# Tuning a nanobody against a ComEA family DNA-binding protein

The target was a ComEA family DNA-binding protein from Holdemanella.

Target sequence: MQVEIKGAIQNPGVYTLKRNSSISSLIQMSGGLLENSDTSRISFNYILQDKDVVVIPEKQEVKLISINSATLEELQTLPGIGPAIAQRIMEYRKSNTFQSLEQIQNVKGIGPAMFNKIKDKICL

Starting nanobody, numbered sequentially along the chain: QLQLVESGGGLVQAGGSMRLSCAASGSIRGYVMGWHRQAPGKQRELVAAISDDVTAYDDSVKGRFTISRDNTKNTVYLQMNSLKVEDTAVYYCARKGDGWFGYYYWGQGTQVTVSS

Here is the predicted structure of the unmutated complex.
């Protein structure tokens, strides 16, 4: 059975594996993952088919936005955060240091729905 | 501490053959073992890898090089036939580390020089 692996893997290429080999076996045989790999969408137990092509994605360079120190411009990169809300974040933190991510909801215009959109893109 | 010691390198004429050996200080059973090489001014590159009886080769060496292992001697071999000048490099034995990421234990290397 021949399969190809490419992307964020140490030794990309075409490999000949035993029938019923898994993606996990292919990863090990190809030398292992790179530090920048994103395996969140990889099923390690998936049984490979002949001529399969496995692509190991790279992590997207997601810069977390510090809610205590980000610039007005950086805050506006967050989904749903425009100039008005970003200015309110700036004003809030002049008098209050955020002690948890949830406290960003104390800023007018940021409710639970907005928090759920941004919570994975922010840090203290 | 796992130690890997390569031997068998040296000078050989183009078209010739050479066999490298890698003796491990501990068990190699169940691990992916490999040979890598580094030519002057170039990055270290995988030449061949072996997991039990499953092997993989860089395209430039397919049909010319053969990797094999002897788990009872904790030894990995690289048989190199039809050698070319571009095969000139320091050859390193490696054992892939535990886990999903590409961490290796490396030998000190053995020089292979192919003269025209």
């Amino acid at each position: 059975m021949q399969v190809e692996i490419k992307g964020a893997i140490q030794n990309p290429g075409v490999y000949t594996l035993k029938r019923n080999s898994s993606i996990s076996s292919l990863i090990q045989m190809s030398g292992g993952l790179l530090e920048n790999s994103d395996t969140s969408r990889i099923s390690f137990n998936y049984i490979l088919q002949d001529k399969d092509v496995v692509v190991i994605p790279e992590k997207q360079e997601v810069k977390l936005i510090s809610i205590n120190s980000a610039t007005l411009e950086e805050l506006q990169t967050l989904p749903g955060i425009g100039p008005a809300i970003a200015q309110r974040i700036m004003e809030y933190r002049k008098s209050n240091t955020f002690q948890s991510l949830e406290q960003i909801q104390n800023v007018k215009g940021i409710g639970p729905a907005m928090f759920n959109k941004i919570k994975d893109k922010i840090c203290l | 501490q796992l130690q890997l010691v390569e031997s068998g390198g040296g000078l050989v004429q183009a078209g010739g053959s050479m066999r490298l050996s890698c003796a491990a200080s501990g068990s190699i059973r169940g691990y992916v073992m490999g040979w890598h090489r580094q030519a002057p001014g170039k990055q270290r590159e995988l030449v061949a890898a072996i997991s039990d009886d499953v092997t993989a080769y860089d395209d430039s060496v397919k049909g010319r090089f053969t990797i094999s292992r002897d788990n009872t001697k904790n030894t990995v071999y690289l048989q190199m036939n039809s050698l070319k000048v571009e095969d000139t490099a320091v050859y390193y034995c490696a054992r892939k580390g535990d886990g999903w990421f590409g961490y290796y234990y490396w030998g000190q290397g053995t020089q292979v020089t192919v003269s025209s």

Every structure here was computed, and every verdict on binding came from a prediction rather than a measurement.

## Step 1: G99→S and Y104→H

Both swaps fell in the nanobody's CDR3 loop. The G99 backbone hydrogen-bonded to target Q28, while Y104 lay against target Q10 and G31 and hydrogen-bonded to N11 and the G31 backbone.

The pair was expected to hurt, so the starting design remained the parent sequence. The variant could not be placed reliably on the target, and neither swap could be blamed individually.

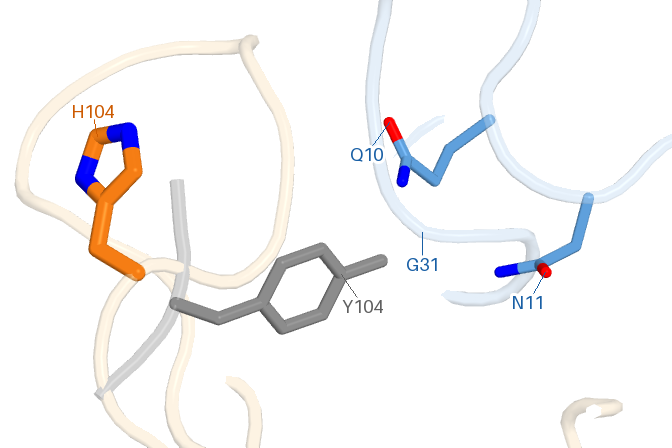
Y104→H beside target Q10, N11 and G31, with the old side chain gray, the new one orange and target residues blue. The close-ups each come from a single predicted structure, whose polar contacts are dashed; the text goes by what most predictions agree on, which may be fewer bonds.

## Step 2: V54→S

In CDR2, V54 rested against target K18. Serine was predicted to boost binding and entered the parent sequence. It touched target M29 instead, and binder Y103 lost its hydrogen bond to target E35. A small polar side chain may have suited this spot better than a greasy, branched one.

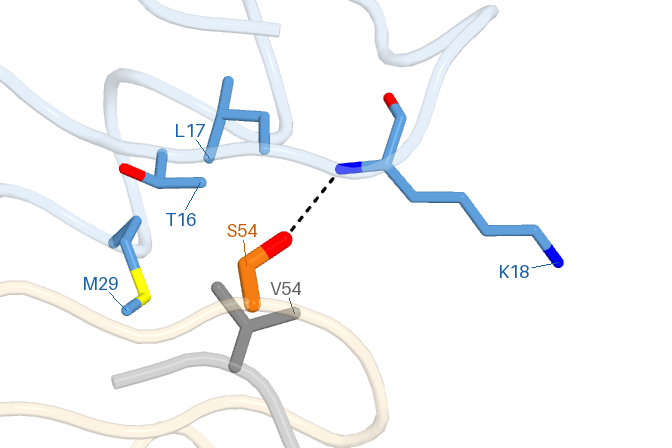
V54→S near target T16, L17, K18 and M29.

## Step 3: V32→E

V32, in CDR1, sat against target Q28 and M29. Glutamate was strongly disfavored by the calculation, and no dependable complex emerged. Burying a charge beside methionine was plausibly costly.

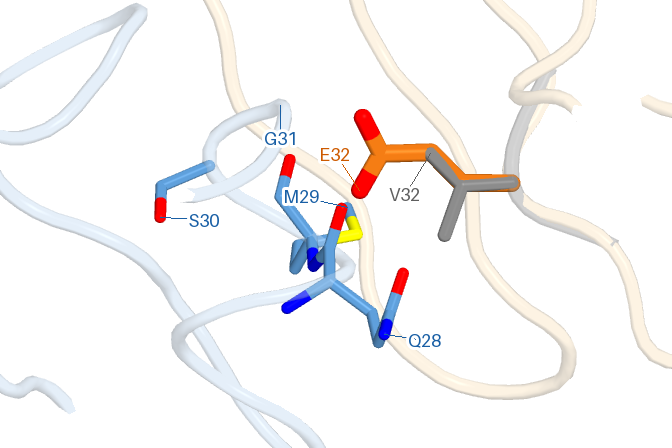
V32→E laid onto the parent's pose, with target Q28, M29, S30 and G31.

## Step 4: K96→G and F101→V

In CDR3, K96 hydrogen-bonded to target Q28 and touched G31, while F101 covered target L33, L34 and E35. Shrinking both made the nanobody far less likely to bind, by the model. Its placement was uncertain, but lost side-chain contacts at either position could have contributed.

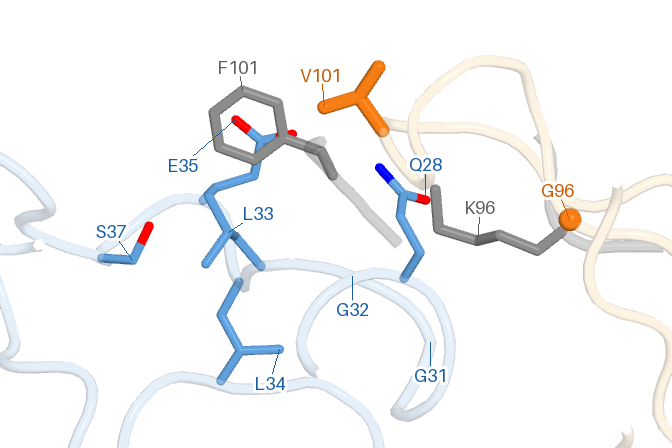
K96→G and F101→V laid onto the parent's pose, near target Q28, G31, L33, L34 and E35.

## Step 5: G99→R and F101→W

This step enlarged G99, whose backbone bonded to target Q28, and F101, which lay over target L33 to E35. The combination was expected to reduce affinity sharply. Crowding was a possible cause, though there was no trustworthy structure to check.

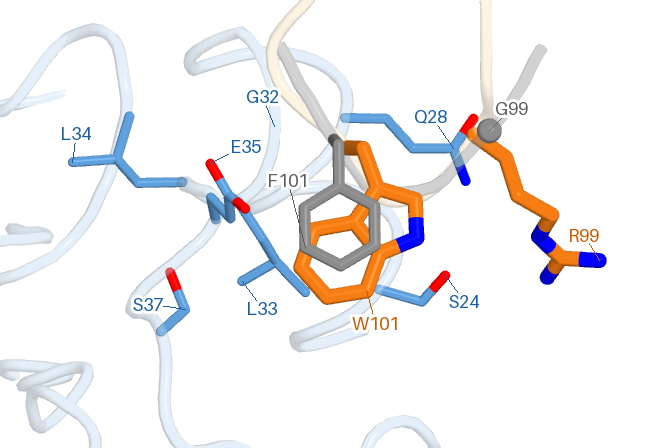
G99→R and F101→W around target Q28, L33, L34 and E35.

## Step 6: W100→V

The large CDR3 residue W100 touched target S24, I27, Q28, L33 and F44, and its backbone hydrogen-bonded to that of L33. Valine left predicted binding about the same, and the parent sequence kept tryptophan.

V100 held on to L33 alone, backbone bond included. Hydrogen bonds gained from the binder's G102 backbone to target Q10, and from binder Y103 to target E35, may have offset the lost packing.

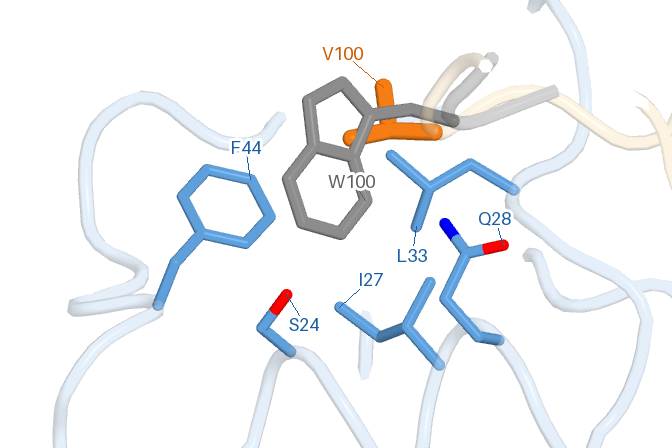
W100→V among target S24, I27, Q28, L33 and F44.

## Step 7: S54→N

Back in CDR2, S54 leaned on target M29. Asparagine was expected to enhance affinity greatly and was carried forward.

N54 lay against target K18 and hydrogen-bonded to its backbone, as well as to S21 and S25. The longer amide side chain, both a donor and an acceptor, probably reached partners that serine could not. Binder Y57 also gained a backbone bond with target T16, binder L46 met target S30, and binder A56 traded target Y15 for L17.

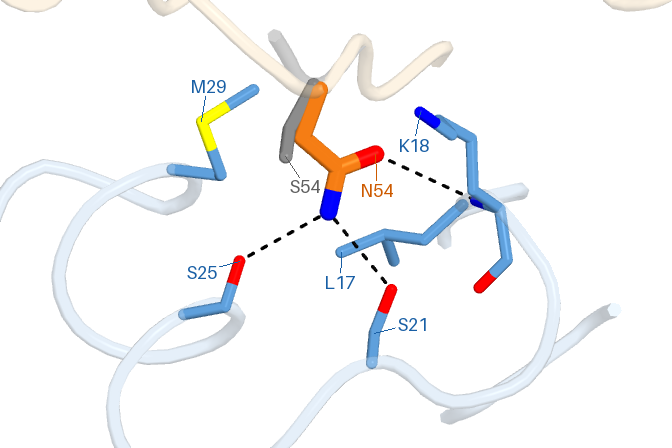
S54→N with the old binder laid onto the new pose, near target L17, K18, S21, S25 and M29.

## Step 8: Y57→R and G99→V

Both old residues hydrogen-bonded through their backbones, CDR2's Y57 to target T16 and CDR3's G99 to target Q28. The calculation heavily disfavored the pair and gave no reliable arrangement. Valine may have strained a turn that needed glycine, but arginine's share was unknown.

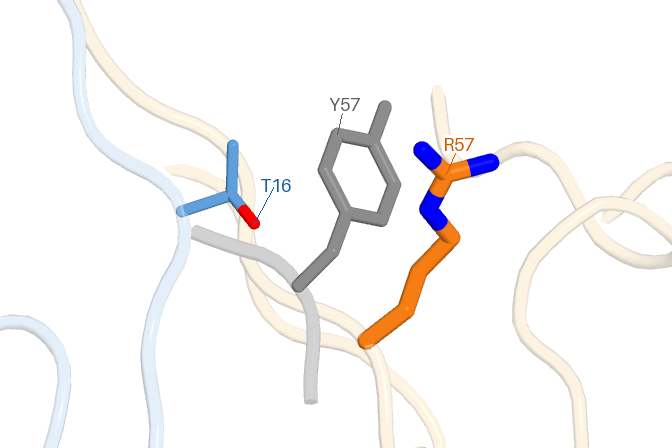
Y57→R next to target T16.

## Step 9: W100→L

W100 still spanned target S24, I27, Q28, L33 and F44. Leucine was predicted to diminish binding severely.

It kept the backbone bond and touched L33 and F44, but lost the target's helix residues. Size alone could not explain this, since the smaller valine had been tolerated. Valine, however, was tried in a different parent sequence and came with extra hydrogen bonds elsewhere, which leucine did not.

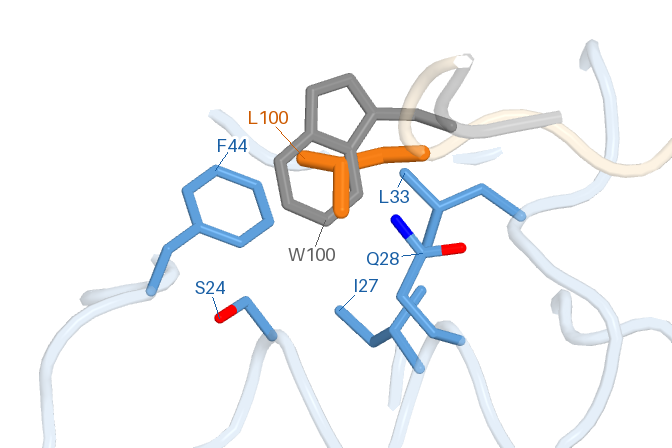
W100→L among target S24, I27, Q28, L33 and F44.

## Step 10: T55→I and F101→L

T55 in CDR2 only grazed target T16, L17, K18 and M29, whereas F101 in CDR3 rested on target L33, L34 and E35. Together the swaps were expected to help, and both joined the parent sequence.

I55 remained just as peripheral, L101 kept L33 and E35, and binder N54 gained contact with target M29. These small shifts did not clearly explain the gain or show which swap supplied it.

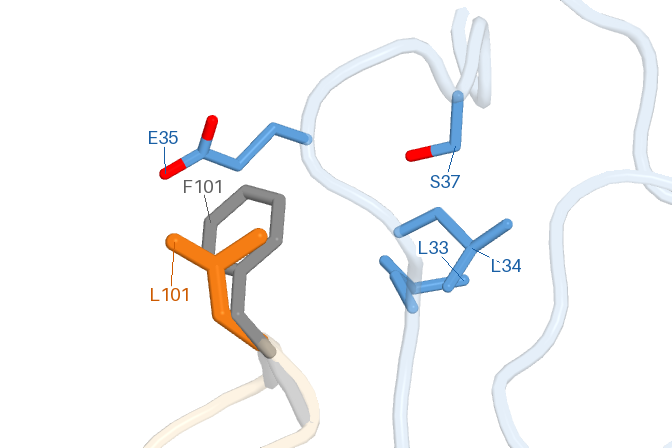
F101→L beside target L33, L34, E35 and S37.

## Step 11: K96→Q and G99→K

K96 and the G99 backbone both hydrogen-bonded to target Q28, and the lysine also lay along Q28 and G31. By the model, the double variant was much less likely to bind. It had no credible bound position, perhaps because CDR3's hold on Q28 was disturbed.

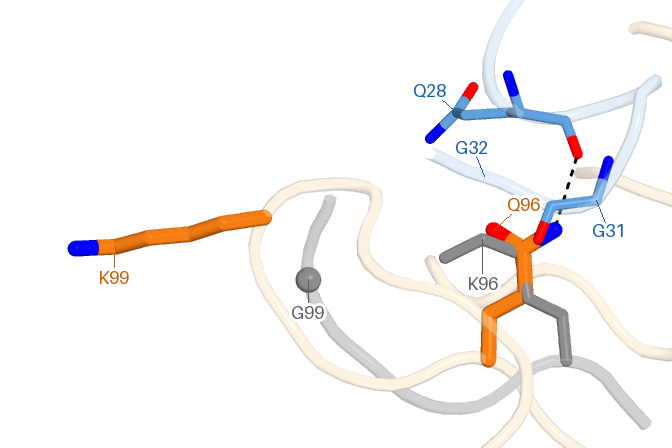
K96→Q and G99→K near target Q28, G31 and G32.

## Step 12: V32→L

In this parent sequence, CDR1's V32 contacted target M29. Leucine, just one carbon larger, was expected to hurt badly.

It still touched M29, but binder S51 lost that residue and binder L46 lost target Y15 and S30. Gains elsewhere, including a salt bridge from binder D53 to target K18, did not compensate. The extra bulk may have nudged the surfaces out of fit.

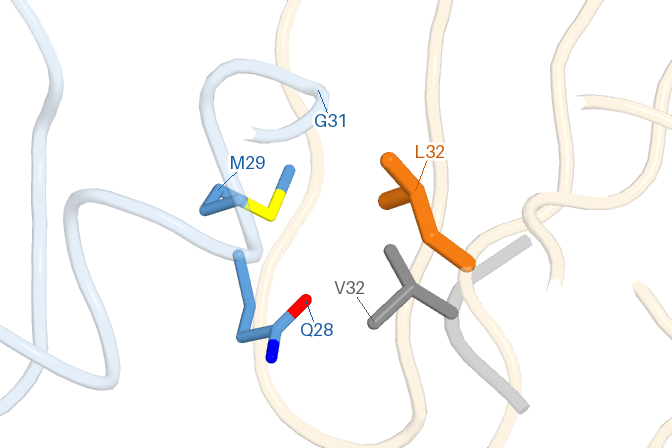
V32→L beside target Q28, M29 and G31.

## Step 13: N54→V

N54 hydrogen-bonded to target S21, S25 and the K18 backbone, and touched K18 and M29. Returning to valine was predicted to diminish binding steeply.

Only its M29 contact survived, and binder S51 and A56 lost target M29 and L17, respectively. Valine's side chain cannot form hydrogen bonds, which supported the idea that the amide mattered here.

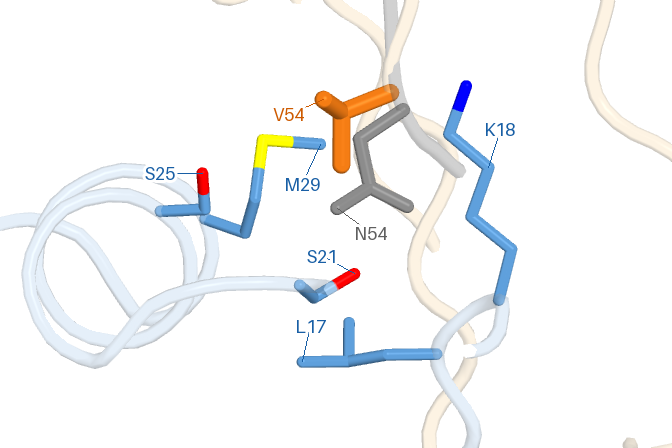
N54→V near target L17, K18, S21, S25 and M29.

## Step 14: G102→D

G102 in CDR3 paired backbone to backbone with target L33. Aspartate was strongly disfavored by the calculation, leaving the complex unresolved. Such a close approach probably left little room for a side chain, especially a charged one.

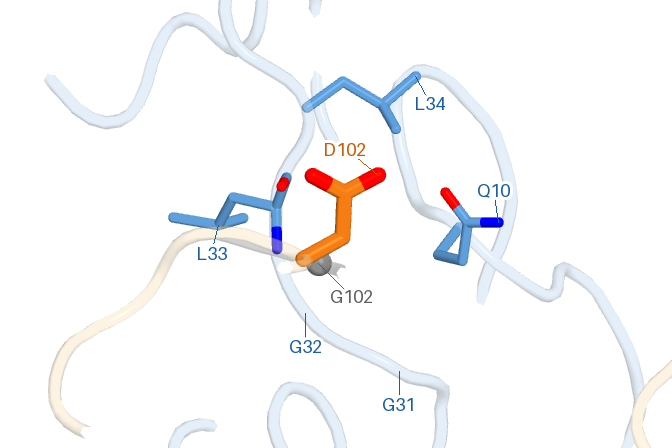
G102→D beside target Q10, G31, G32, L33 and L34.

## Step 15: K96→F

This time K96, which lay along target Q28 and G31 and hydrogen-bonded to Q28, was swapped alone. Phenylalanine was expected to reduce affinity substantially.

The ring touched only G31, and binder L46, S51 and D53 also lost contacts. A slender side chain with a hydrogen-bonding tip seemed to fit where a rigid ring did not.

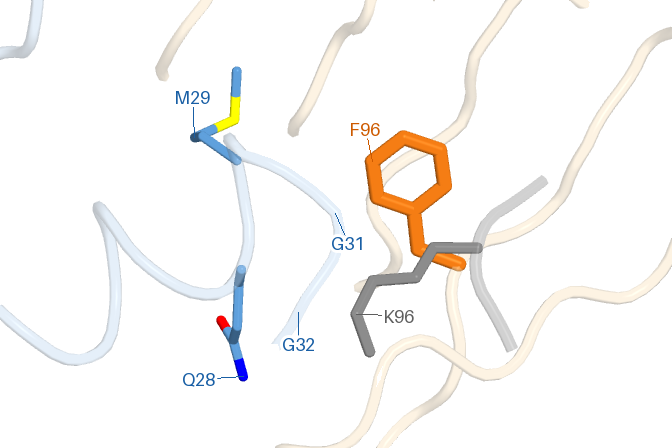
K96→F near target Q28, M29, G31 and G32.

## Step 16: I55→T and K96→Q

I55 skimmed target T16 to K18 and M29, while K96 engaged target Q28 and G31. Swapping both made binding far less likely, by the model, with no reliable structure to inspect. Glutamine is shorter than lysine and uncharged, which may have mattered, but its effect was not isolated.

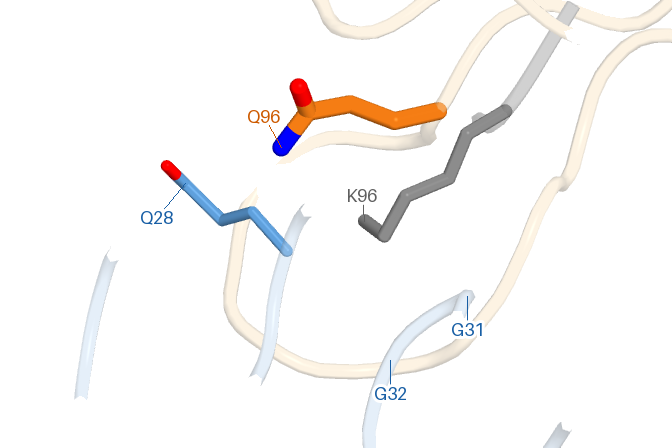
K96→Q near target Q28, G31 and G32.

## Step 17: D53→L

D53 in CDR2 hydrogen-bonded through its backbone to target K18. Leucine was expected to hurt considerably.

L53 merely brushed K18, and the bond disappeared. Binder N54 and A56 gained contacts, but binder L46 lost target Y15 and S30, and binder S51 lost target M29. A hydrophobic residue beside the target's lysine may have changed how the loop settled.

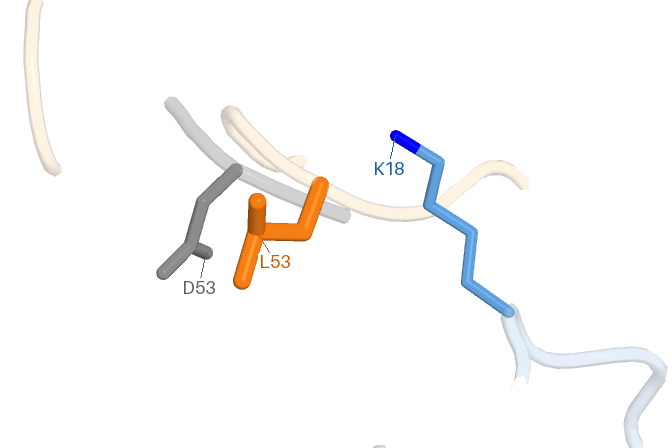
D53→L next to target K18.

## Step 18: Y57→L

Y57 in CDR2 paired with the backbone of target T16, in a strand. Leucine made no appreciable difference to predicted binding, so tyrosine stayed. The backbone bond persisted and binder D58 picked up target Y15, suggesting that the ring contributed little.

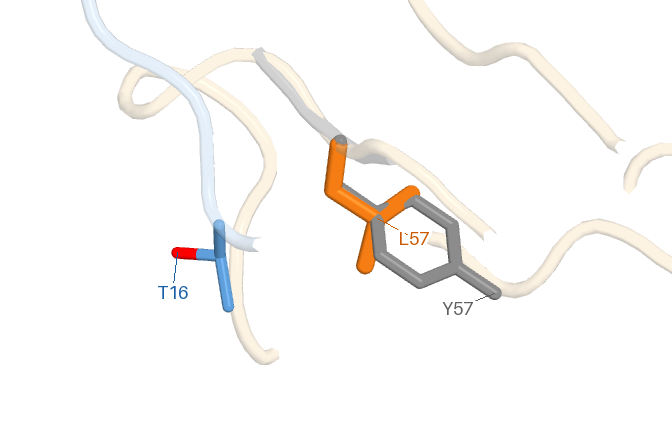
Y57→L next to target T16.

## Step 19: I55→T and Y103→W

Both old residues made only glancing contact, I55 with target T16 to K18 and M29, and CDR3's Y103 with target G31. The pair was predicted to diminish binding markedly and was not kept.

T55 stayed peripheral, while W103 settled against G31 and hydrogen-bonded to target N11. Meanwhile, binder Y104 lost its own bond to N11, and binder G102 lost its pairing with target L33. The larger ring may have displaced its neighbors, though threonine could have contributed too.

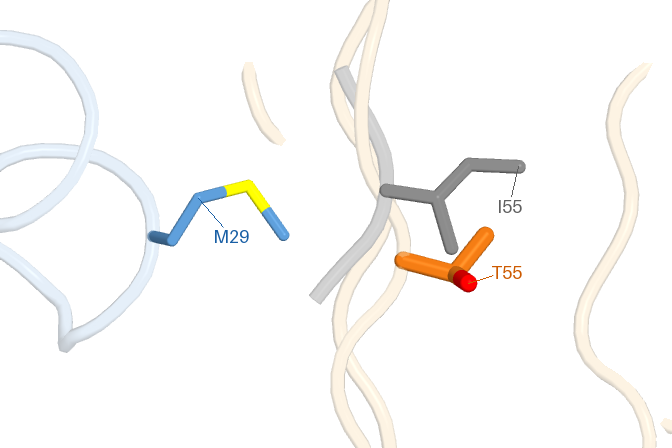
I55→T next to target M29.

## The final sequence

The best design came from step 10. It differed from the start by V54→N, T55→I and F101→L, and was far more likely to bind, by the model, with a confidently predicted interface.

Final nanobody: QLQLVESGGGLVQAGGSMRLSCAASGSIRGYVMGWHRQAPGKQRELVAAISDDNIAYDDSVKGRFTISRDNTKNTVYLQMNSLKVEDTAVYYCARKGDGWLGYYYWGQGTQVTVSS

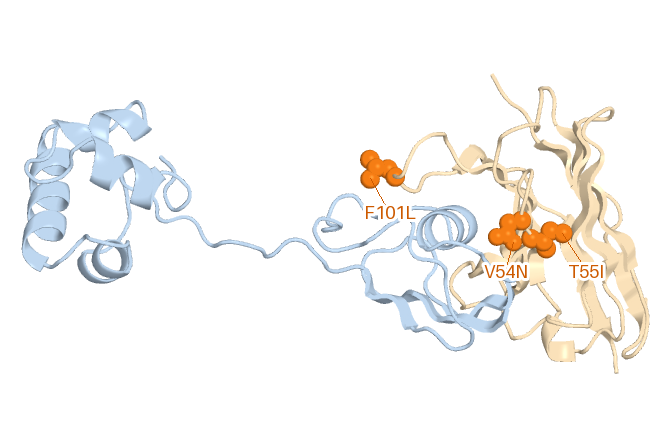
The final complex, with the target pale blue, the binder pale orange and side chains that differ from the start as orange spheres.

## What this target wants from a binder

The predictions most clearly favored asparagine at binder position 54, within hydrogen-bonding reach of target S21, S25 and the K18 backbone. Next door, they preferred D53 to leucine. Compact binder residues V32, A49, S51 and A56 surrounded target M29, and both leucine and glutamate were disfavored at 32.

In CDR3, they favored K96 against target Q28, and the backbones of W100 and G102 paired with target L33. Tryptophan was the safest choice at 100, although valine was tolerated in an earlier parent sequence. Binder Y104 supplied a hydrogen bond to target N11. The aliphatic I55 and L101 were favored as a pair.

Along the target's strand, binder Y57 and D59 made backbone bonds to T16 and V14, respectively, and position 57 accepted leucine as readily as tyrosine.

The predictions argued against valine at binder position 54, phenylalanine at 96, leucine at 100 and aspartate at 102. Every variant replacing G99 also fared worse, though always alongside another swap, so keeping both G99 and G102 was the cautious reading.